A phenylalanine sits on a strand of the target, a cold-shock protein from Bacteroidota, with other aromatic side chains beside it and lysines nearby. Proteins of this family typically use such a face to hold single-stranded nucleic acids. The binder here is a nanobody of 123 residues.

Target sequence: MNKGVVKFFKEDKGYGFITNADTGQDIFFHVSDTKDQLFQNDEVTYEETRGKKGMQAINVKLDR

Starting nanobody: QVQLVESGGGLVQAGGSLRLSCAASGFTISGKMAGWYRQAPGKEREFVAAILEDDTDRYYADSVKGRFTISRDNAKNTVYLQMNSLKPEDTAVYYCAVYDLSDDNDGDYDAYWGQGTQVTVSS

A model of the two together, with the target as the first chain:
């Protein structure tokens, strides 16, 4: 389980990036992989997946 | 045939500058998010910079902020990465990516990647 902060989220386009809280690295996410309504600077948990599209965050939800 | 081709890599001394280009063919980059990633030997590919669909929103990894600038020329169908104040830790293969996040993807998007260009920064 990873923790991060939403760097930005373009809701009208359906994507954003999360900055990992431990490594400082940024990872792409698509809105279809989110479980909560997200805004810039929200603290989140997420999982990483690797595929032909590269690394992306899935199961993105608010860290409550 | 969809293709992204990076160029402009090379050997440069620390403190120097390089400008990378990523020319797209077979599709247009206008209205799509484009980005640069890099991969050093033995490490995971990491995000460097993104320019969003409207060409005004730009985002950078913390490690390159203030030194690198992403831009694009939609008329030339080309994305750029200006790299200044280069450090040995910037040594990597740099990859261009373009994301097709159109409504026609039905929540399933495509990402297109180039083959990469080597940047080597010597002290």
């Amino acid at each position: 389980m990873n923790k991060g902060v939403v760097k930005f989220f373009k809701e009208d386009k359906g994507y954003g990036f999360i900055t990992n809280a431990d490594t400082g690295q940024d990872i792409f996410f698509h809105v279809s992989d989110t479980k909560d309504q997200l805004f810039q600077n929200d603290e989140v948990t997420y999982e990483e997946t690797r595929g032909k599209k590269g690394m992306q965050a899935i199961n993105v939800k608010l860290d409550r | 045939q969809v293709q992204l081709v990076e160029s402009g890599g090379g050997l440069v001394q620390a403190g120097g500058s390089l400008r990378l280009s990523c020319a797209a063919s077979g599709f247009t980059i206008s209205g799509k998010m484009a980005g640069w990633y890099r991969q050093a030997p033995g490490k995971e590919r990491e995000f460097v910079a993104a320019i969003l669909e409207d060409d005004t929103d730009r985002y950078y990894a913390d490690s390159v902020k203030g030194r690198f600038t992403i831009s694009r020329d939609n008329a030339k169908n080309t994305v750029y990465l200006q790299m200044n104040s280069l450090k040995p830790e910037d040594t990597a293969v740099y990859y261009c990516a373009v994301y097709d996040l159109s409504d026609d993807n039905d929540g399933d998007y495509d990402a297109y990647w180039g083959q990469g260009t080597q940047v080597t920064v010597s002290s």

Numbering runs sequentially along each chain, without an antibody scheme. That phenylalanine is the target's F28, which forms an aromatic patch with F8, Y15, F17 and H30. The target's K7 and K10 lie on strands, and its K13, K52 and K53 in loops.

All structures are models, and the binding effects are predictions from scoring their interfaces, not measurements. Each round makes one or more swaps in the parent, the leading design at that point.

## Round 1: E53M

E53M in CDR2 gives a much poorer predicted binder, so the starting design remains the parent. The binder's glutamate rests against the target's Y15 and hydrogen-bonds to it. Methionine still touches Y15 and reaches the target's K13, but loses the bond. The extra contact apparently cannot replace that polar pairing.

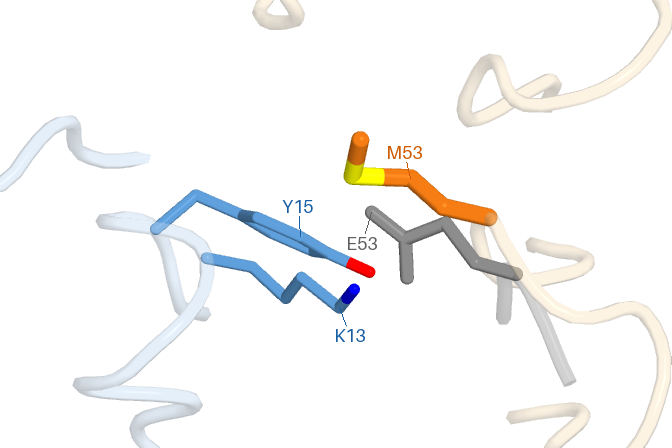
E53M with the target's K13 and Y15, showing the old side chain in gray, the new one in orange and target residues in blue. Here and below, any dashes link polar atoms that lie close in one sampled model; the text goes by what most predictions agree on, which may be fewer bonds.

## Round 2: I29V and L101F

With I29V in CDR1 and L101F in CDR3, the predicted effect is positive, and both swaps enter the parent. Neither residue at binder position 29 makes lasting contact with the target. At 101, phenylalanine keeps leucine's contacts with the target's Y15 and F28 and adds H30. A broad ring plausibly covers this aromatic surface better, though its contribution is not isolated.

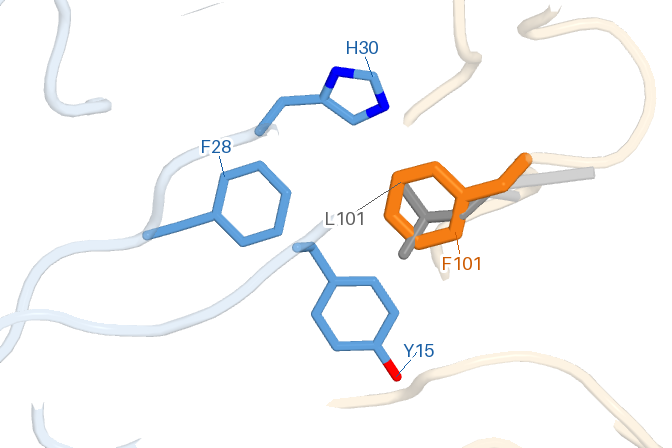
L101F with the target's Y15, F28 and H30.

## Round 3: M33Y and L52W

M33Y in CDR1 plus L52W in CDR2 is far inferior by the score, and both are dropped. In the parent, M33 lies against the target's Y15, F17 and F28, and L52 against F8, K10 and Y15. The variant cannot be placed reliably on the target, so its contacts are unknown. Crowding by the larger rings is one possible cause.

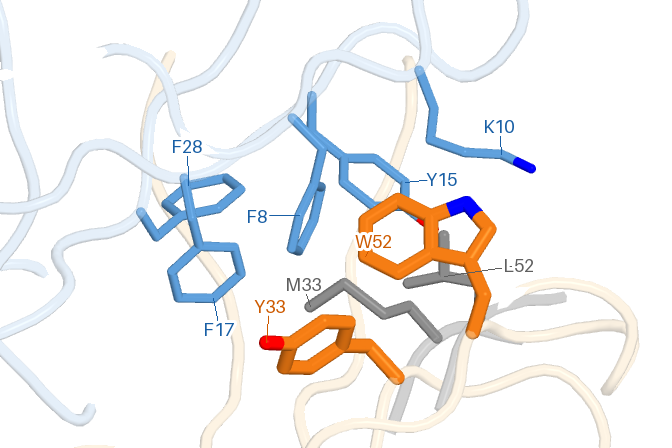
M33Y and L52W with the target's F8, K10, Y15, F17 and F28.

## Round 4: G107E and Y109V

G107E and Y109V, both in CDR3, have a strongly negative predicted effect, and the parent stands. Binder position 107 only grazes the target before and after. Y109 contacts the target's F28, H30 and K53, with a backbone hydrogen bond to K53 and another hydrogen bond to Q56. Valine retains only F28 and H30. Losing the other links probably matters, although the glutamate may share the blame.

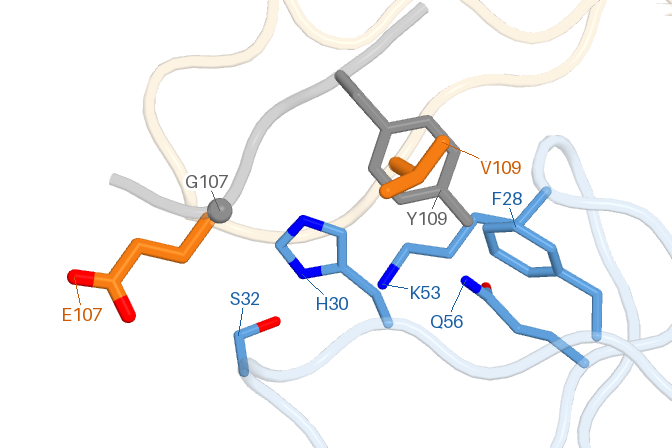
G107E and Y109V with the target's F28, H30, S32, K53 and Q56.

## Round 5: Y59R and A111Q

Combining Y59R in CDR2 with A111Q in CDR3 makes a much poorer predicted binder, and neither is kept. Arginine preserves the tyrosine's contact with the target's F8 but brings positive charge near its K10. Glutamine, like alanine, touches the target's K53, yet the binder's Y109 loses its backbone bond to that lysine. Repulsion, the lost bond or both could be responsible.

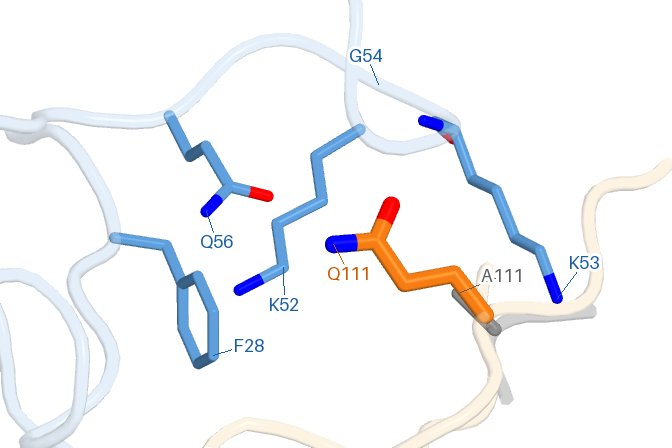
A111Q with the target's F28, K52, K53, G54 and Q56.

## Round 6: G31D and A34V

The CDR1 pair G31D and A34V is superior by the score and carries forward. Neither position contacts the target consistently, before or after. Elsewhere, the binder's D104 now meets the target's H30. The swaps may adjust how the loops sit, but their own contacts do not explain the gain.

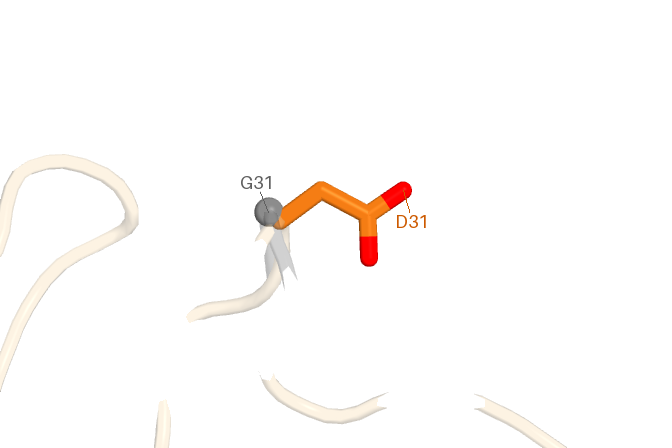
G31D, with no target residue near enough to be drawn.

## Round 7: A111V

A111V in CDR3 yields a better predicted binder, which becomes the parent. Both side chains touch the target's K53, so no new partner accounts for the result. Valine is slightly larger and still nonpolar, and may fit more snugly against the hydrocarbon stem of the lysine.

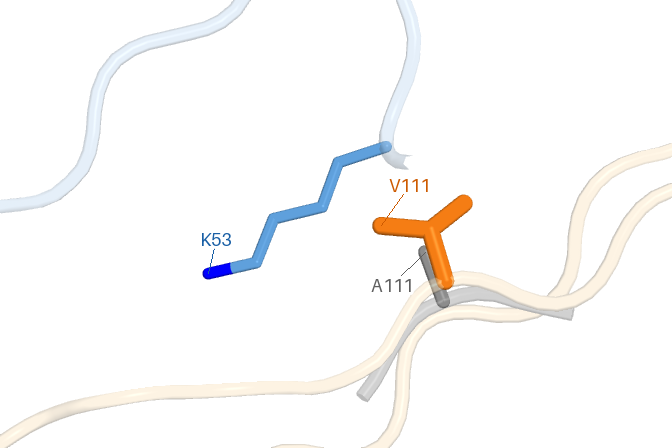
A111V with the target's K53.

## Round 8: D31G and M33F

For D31G and M33F in CDR1, the predicted effect is negative, and the parent is unchanged. Binder position 31 stays clear of the target as it reverts to glycine. Phenylalanine at 33 keeps the target's Y15 and F17 but loses F28. Flexible methionine may span these rings more easily, though the reversion also undoes part of round 6.

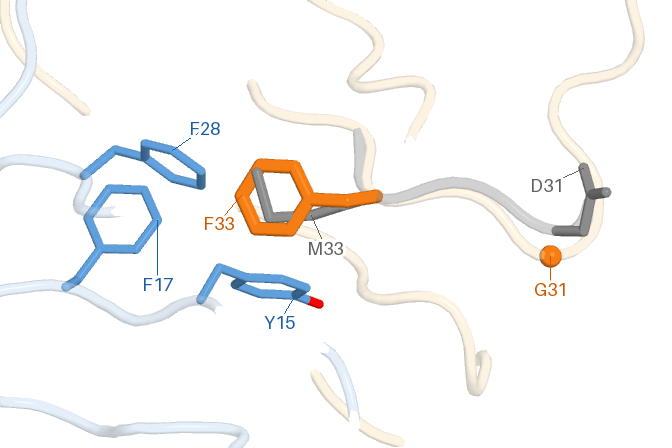
D31G and M33F with the target's Y15, F17 and F28.

## Round 9: E53Y and Y109S

E53Y in CDR2 with Y109S in CDR3 is far inferior by the score and is set aside. Tyrosine at binder position 53 touches the target's Y15 but gives up the hydrogen bond and the contact with K13. Serine at 109 loses all of the tyrosine's interactions and merely brushes the target's K52. The binder's W113 also parts from the target's K53. These losses echo rounds 1 and 4, but their shares cannot be separated.

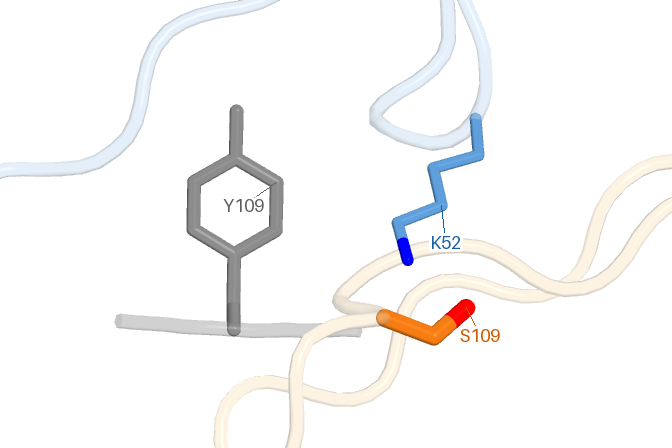
Y109S with the target's K52, the old binder overlaid on the new pose.

## Round 10: Y99N

Y99N in CDR3 produces a much poorer predicted binder, so the tyrosine stays. Its ring lies against the target's F28, which the small, polar asparagine hardly reaches. The binder's W113 again loses the target's K53, suggesting that Y99 also helps position other parts of the interface.

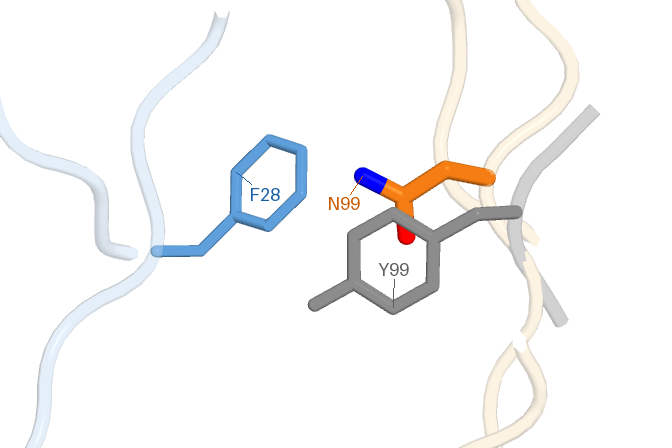
Y99N with the target's F28.

## Round 11: L52E

The predicted effect of L52E in CDR2 is strongly negative, and leucine is retained. Glutamate touches the target's K10 and forms a salt bridge with it, but abandons leucine's contacts with F8 and Y15. At this spot, a charge pair seems a poor trade for nonpolar contact with the rings.

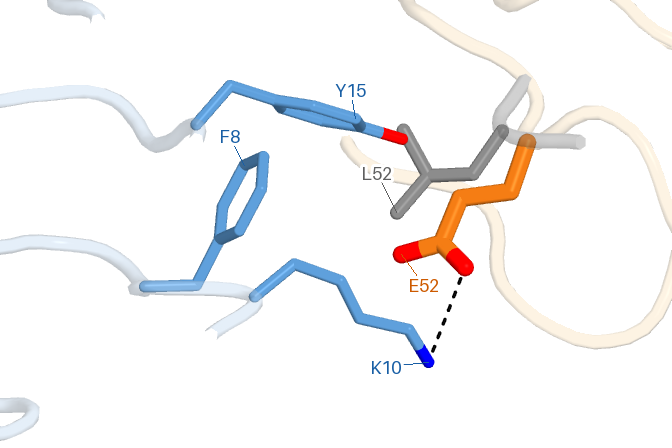
L52E with the target's F8, K10 and Y15.

## Round 12: L52Y

L52Y is also far inferior by the score, leaving the parent as it is. Tyrosine meets the same target residues as leucine, F8, K10 and Y15, so the contacts alone do not explain the drop. Its long, rigid ring may fit the space less comfortably.

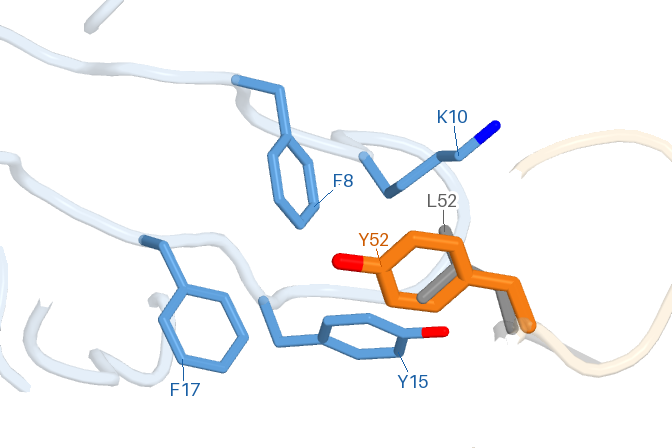
L52Y with the target's F8, K10, Y15 and F17.

## Round 13: M33L and D57W

M33L in CDR1 and D57W in CDR2 together give a much poorer predicted binder, and both are discarded. Leucine keeps the target's Y15 and F28 but lacks methionine's contact with F17. Tryptophan leans on the target's K10 but cannot form the aspartate's salt bridge. Either loss could contribute.

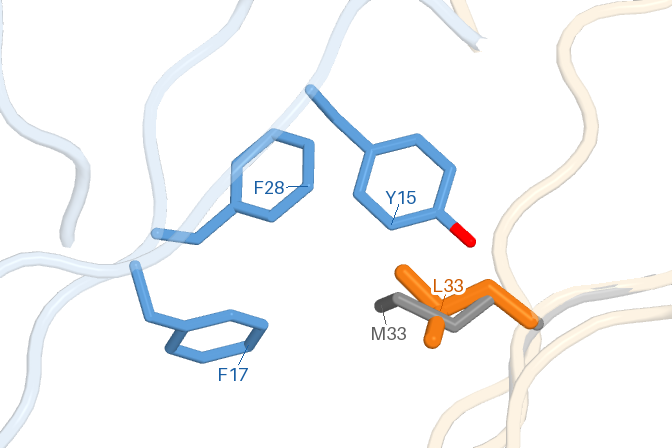
M33L with the target's Y15, F17 and F28.

## Round 14: Y99L

Y99L in CDR3 has a large negative predicted effect and is not adopted. Leucine still contacts the target's F28, but the binder's M33 loses that ring and its W113 loses the target's K53. Together with round 10, this suggests that the tyrosine supports surrounding contacts in a way that nonpolar character alone does not.

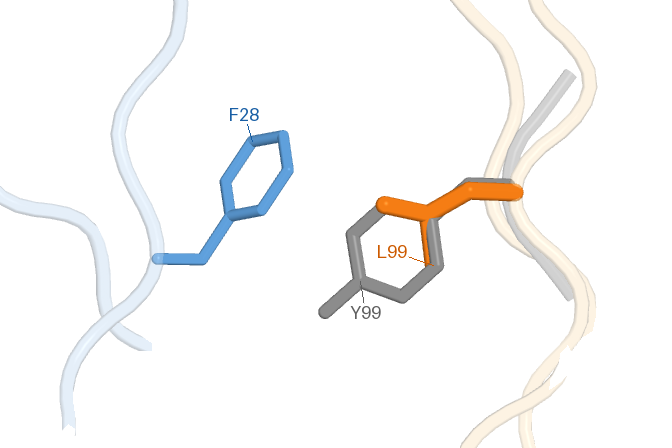
Y99L with the target's F28.

## Round 15: G107S and D108I

With G107S and D108I in CDR3, the score is essentially level, and the parent stays. Binder position 107 trades glancing contact with the target's H30 and S32 for the same with its K53. D108, which initially formed a salt bridge with that lysine, only skims it in this parent. Isoleucine settles against H30 instead, while the binder's K65 comes near the target's similarly charged K7. These changes may offset each other, or may simply matter little.

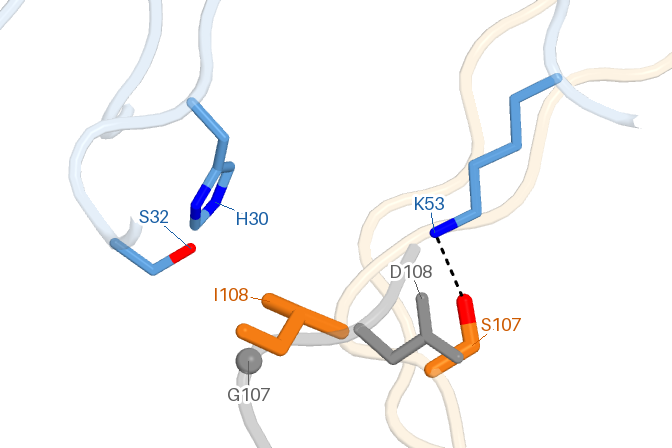
G107S and D108I with the target's H30, S32 and K53, the old binder overlaid on the new pose.

## Round 16: L52S

L52S in CDR2 is inferior by the score, so leucine remains. Serine keeps the target's K10 but loses F8 and Y15. The binder's E53 shifts its packing from Y15 to K10, and its D54 gains a salt bridge with that lysine. As in round 11, pairing with K10 does not appear to make up for the aromatic contacts.

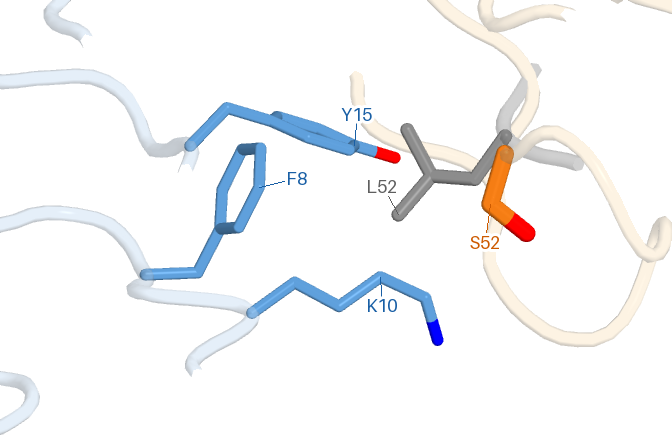
L52S with the target's F8, K10 and Y15.

## Round 17: L52N and V111I

L52N in CDR2 and V111I in CDR3 make a far poorer predicted binder, and neither carries forward. Asparagine loses the target's F8 and K10 and only grazes Y15. Isoleucine, like valine, touches the target's K53. The binder's W113 loses that lysine, while its E46 gains packing against the target's Q25. Earlier rounds make position 52 a likely cause, but the effect of V111I alone is unknown.

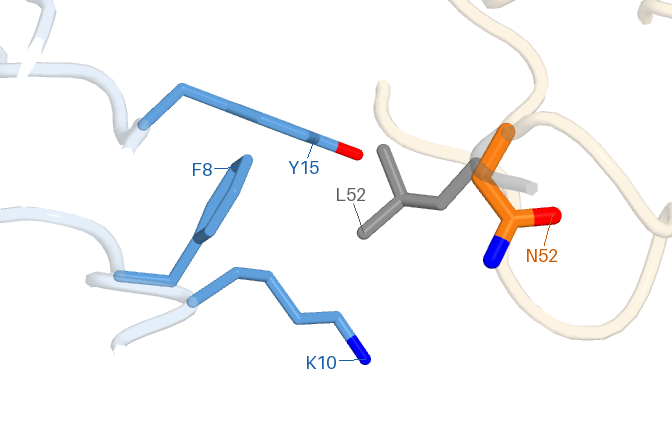
L52N with the target's F8, K10 and Y15.

## Round 18: L52P

L52P in CDR2 has a negative predicted effect, and the parent is kept. Proline retains the target's K10 but loses F8 and Y15. Although nonpolar, it folds back onto its own backbone and probably lacks leucine's reach.

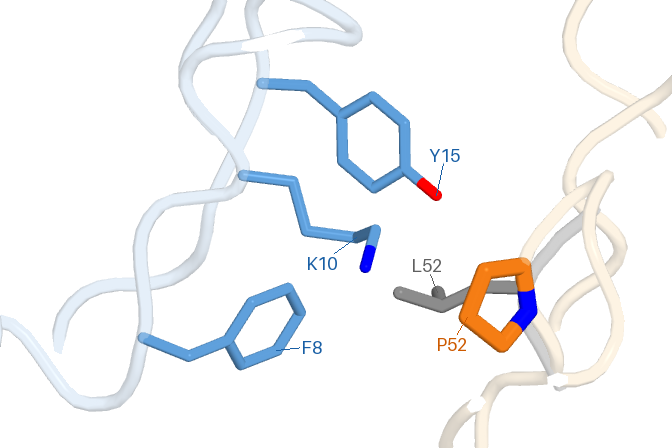
L52P with the target's F8, K10 and Y15.

## The resulting design

The best design is the parent from round 7, carrying I29V, G31D, A34V, L101F and A111V. It is a far better predicted binder than the starting nanobody, and its interface is modelled with confidence.

Final nanobody: QVQLVESGGGLVQAGGSLRLSCAASGFTVSDKMVGWYRQAPGKEREFVAAILEDDTDRYYADSVKGRFTISRDNAKNTVYLQMNSLKPEDTAVYYCAVYDFSDDNDGDYDVYWGQGTQVTVSS

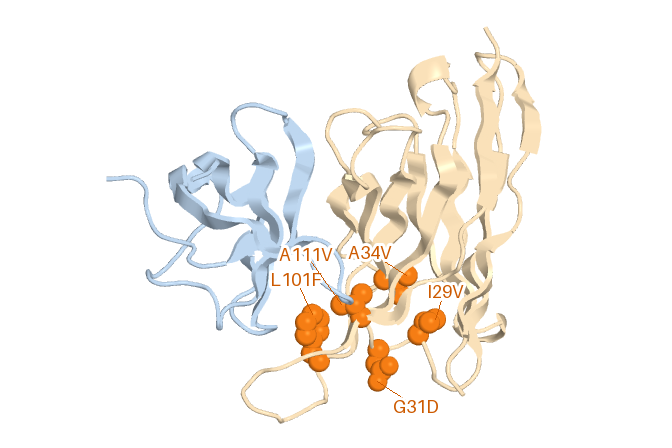
The whole final complex, with the target in pale blue, the binder in pale orange and side chains that differ from the start as orange spheres.

## What this target wants

The predictions favor close coverage of the target's aromatic patch. On the binder, that means flexible M33 across Y15, F17 and F28, medium-sized nonpolar L52 against F8 and Y15, and aromatic Y99 against F28. The binder's F101 and Y109 extend the coverage to H30, with Y109 also hydrogen-bonding to the target's K53 and Q56. Compact V111 suits the space beside that lysine. Evidence is clearest at binder positions 52, 99 and 111, since the others here change only in pairs.

Around the patch, the models favor polar partners: the binder's E53 bonded to the target's Y15, and D57 and Y59 meeting its K10. Framework residues, never varied, pair E44 with the target's R50 and D62 with its K7, and place F47 against its F17.

The predictions argue against bulky rings or short or polar side chains at binder position 52, removing the rings at 99 or 109, and losing the hydrogen bond at 53. More tentatively, they discourage replacing M33 or placing positive charge near the target's K10. In these models, a new salt bridge does not repay the loss of contact with the target's rings.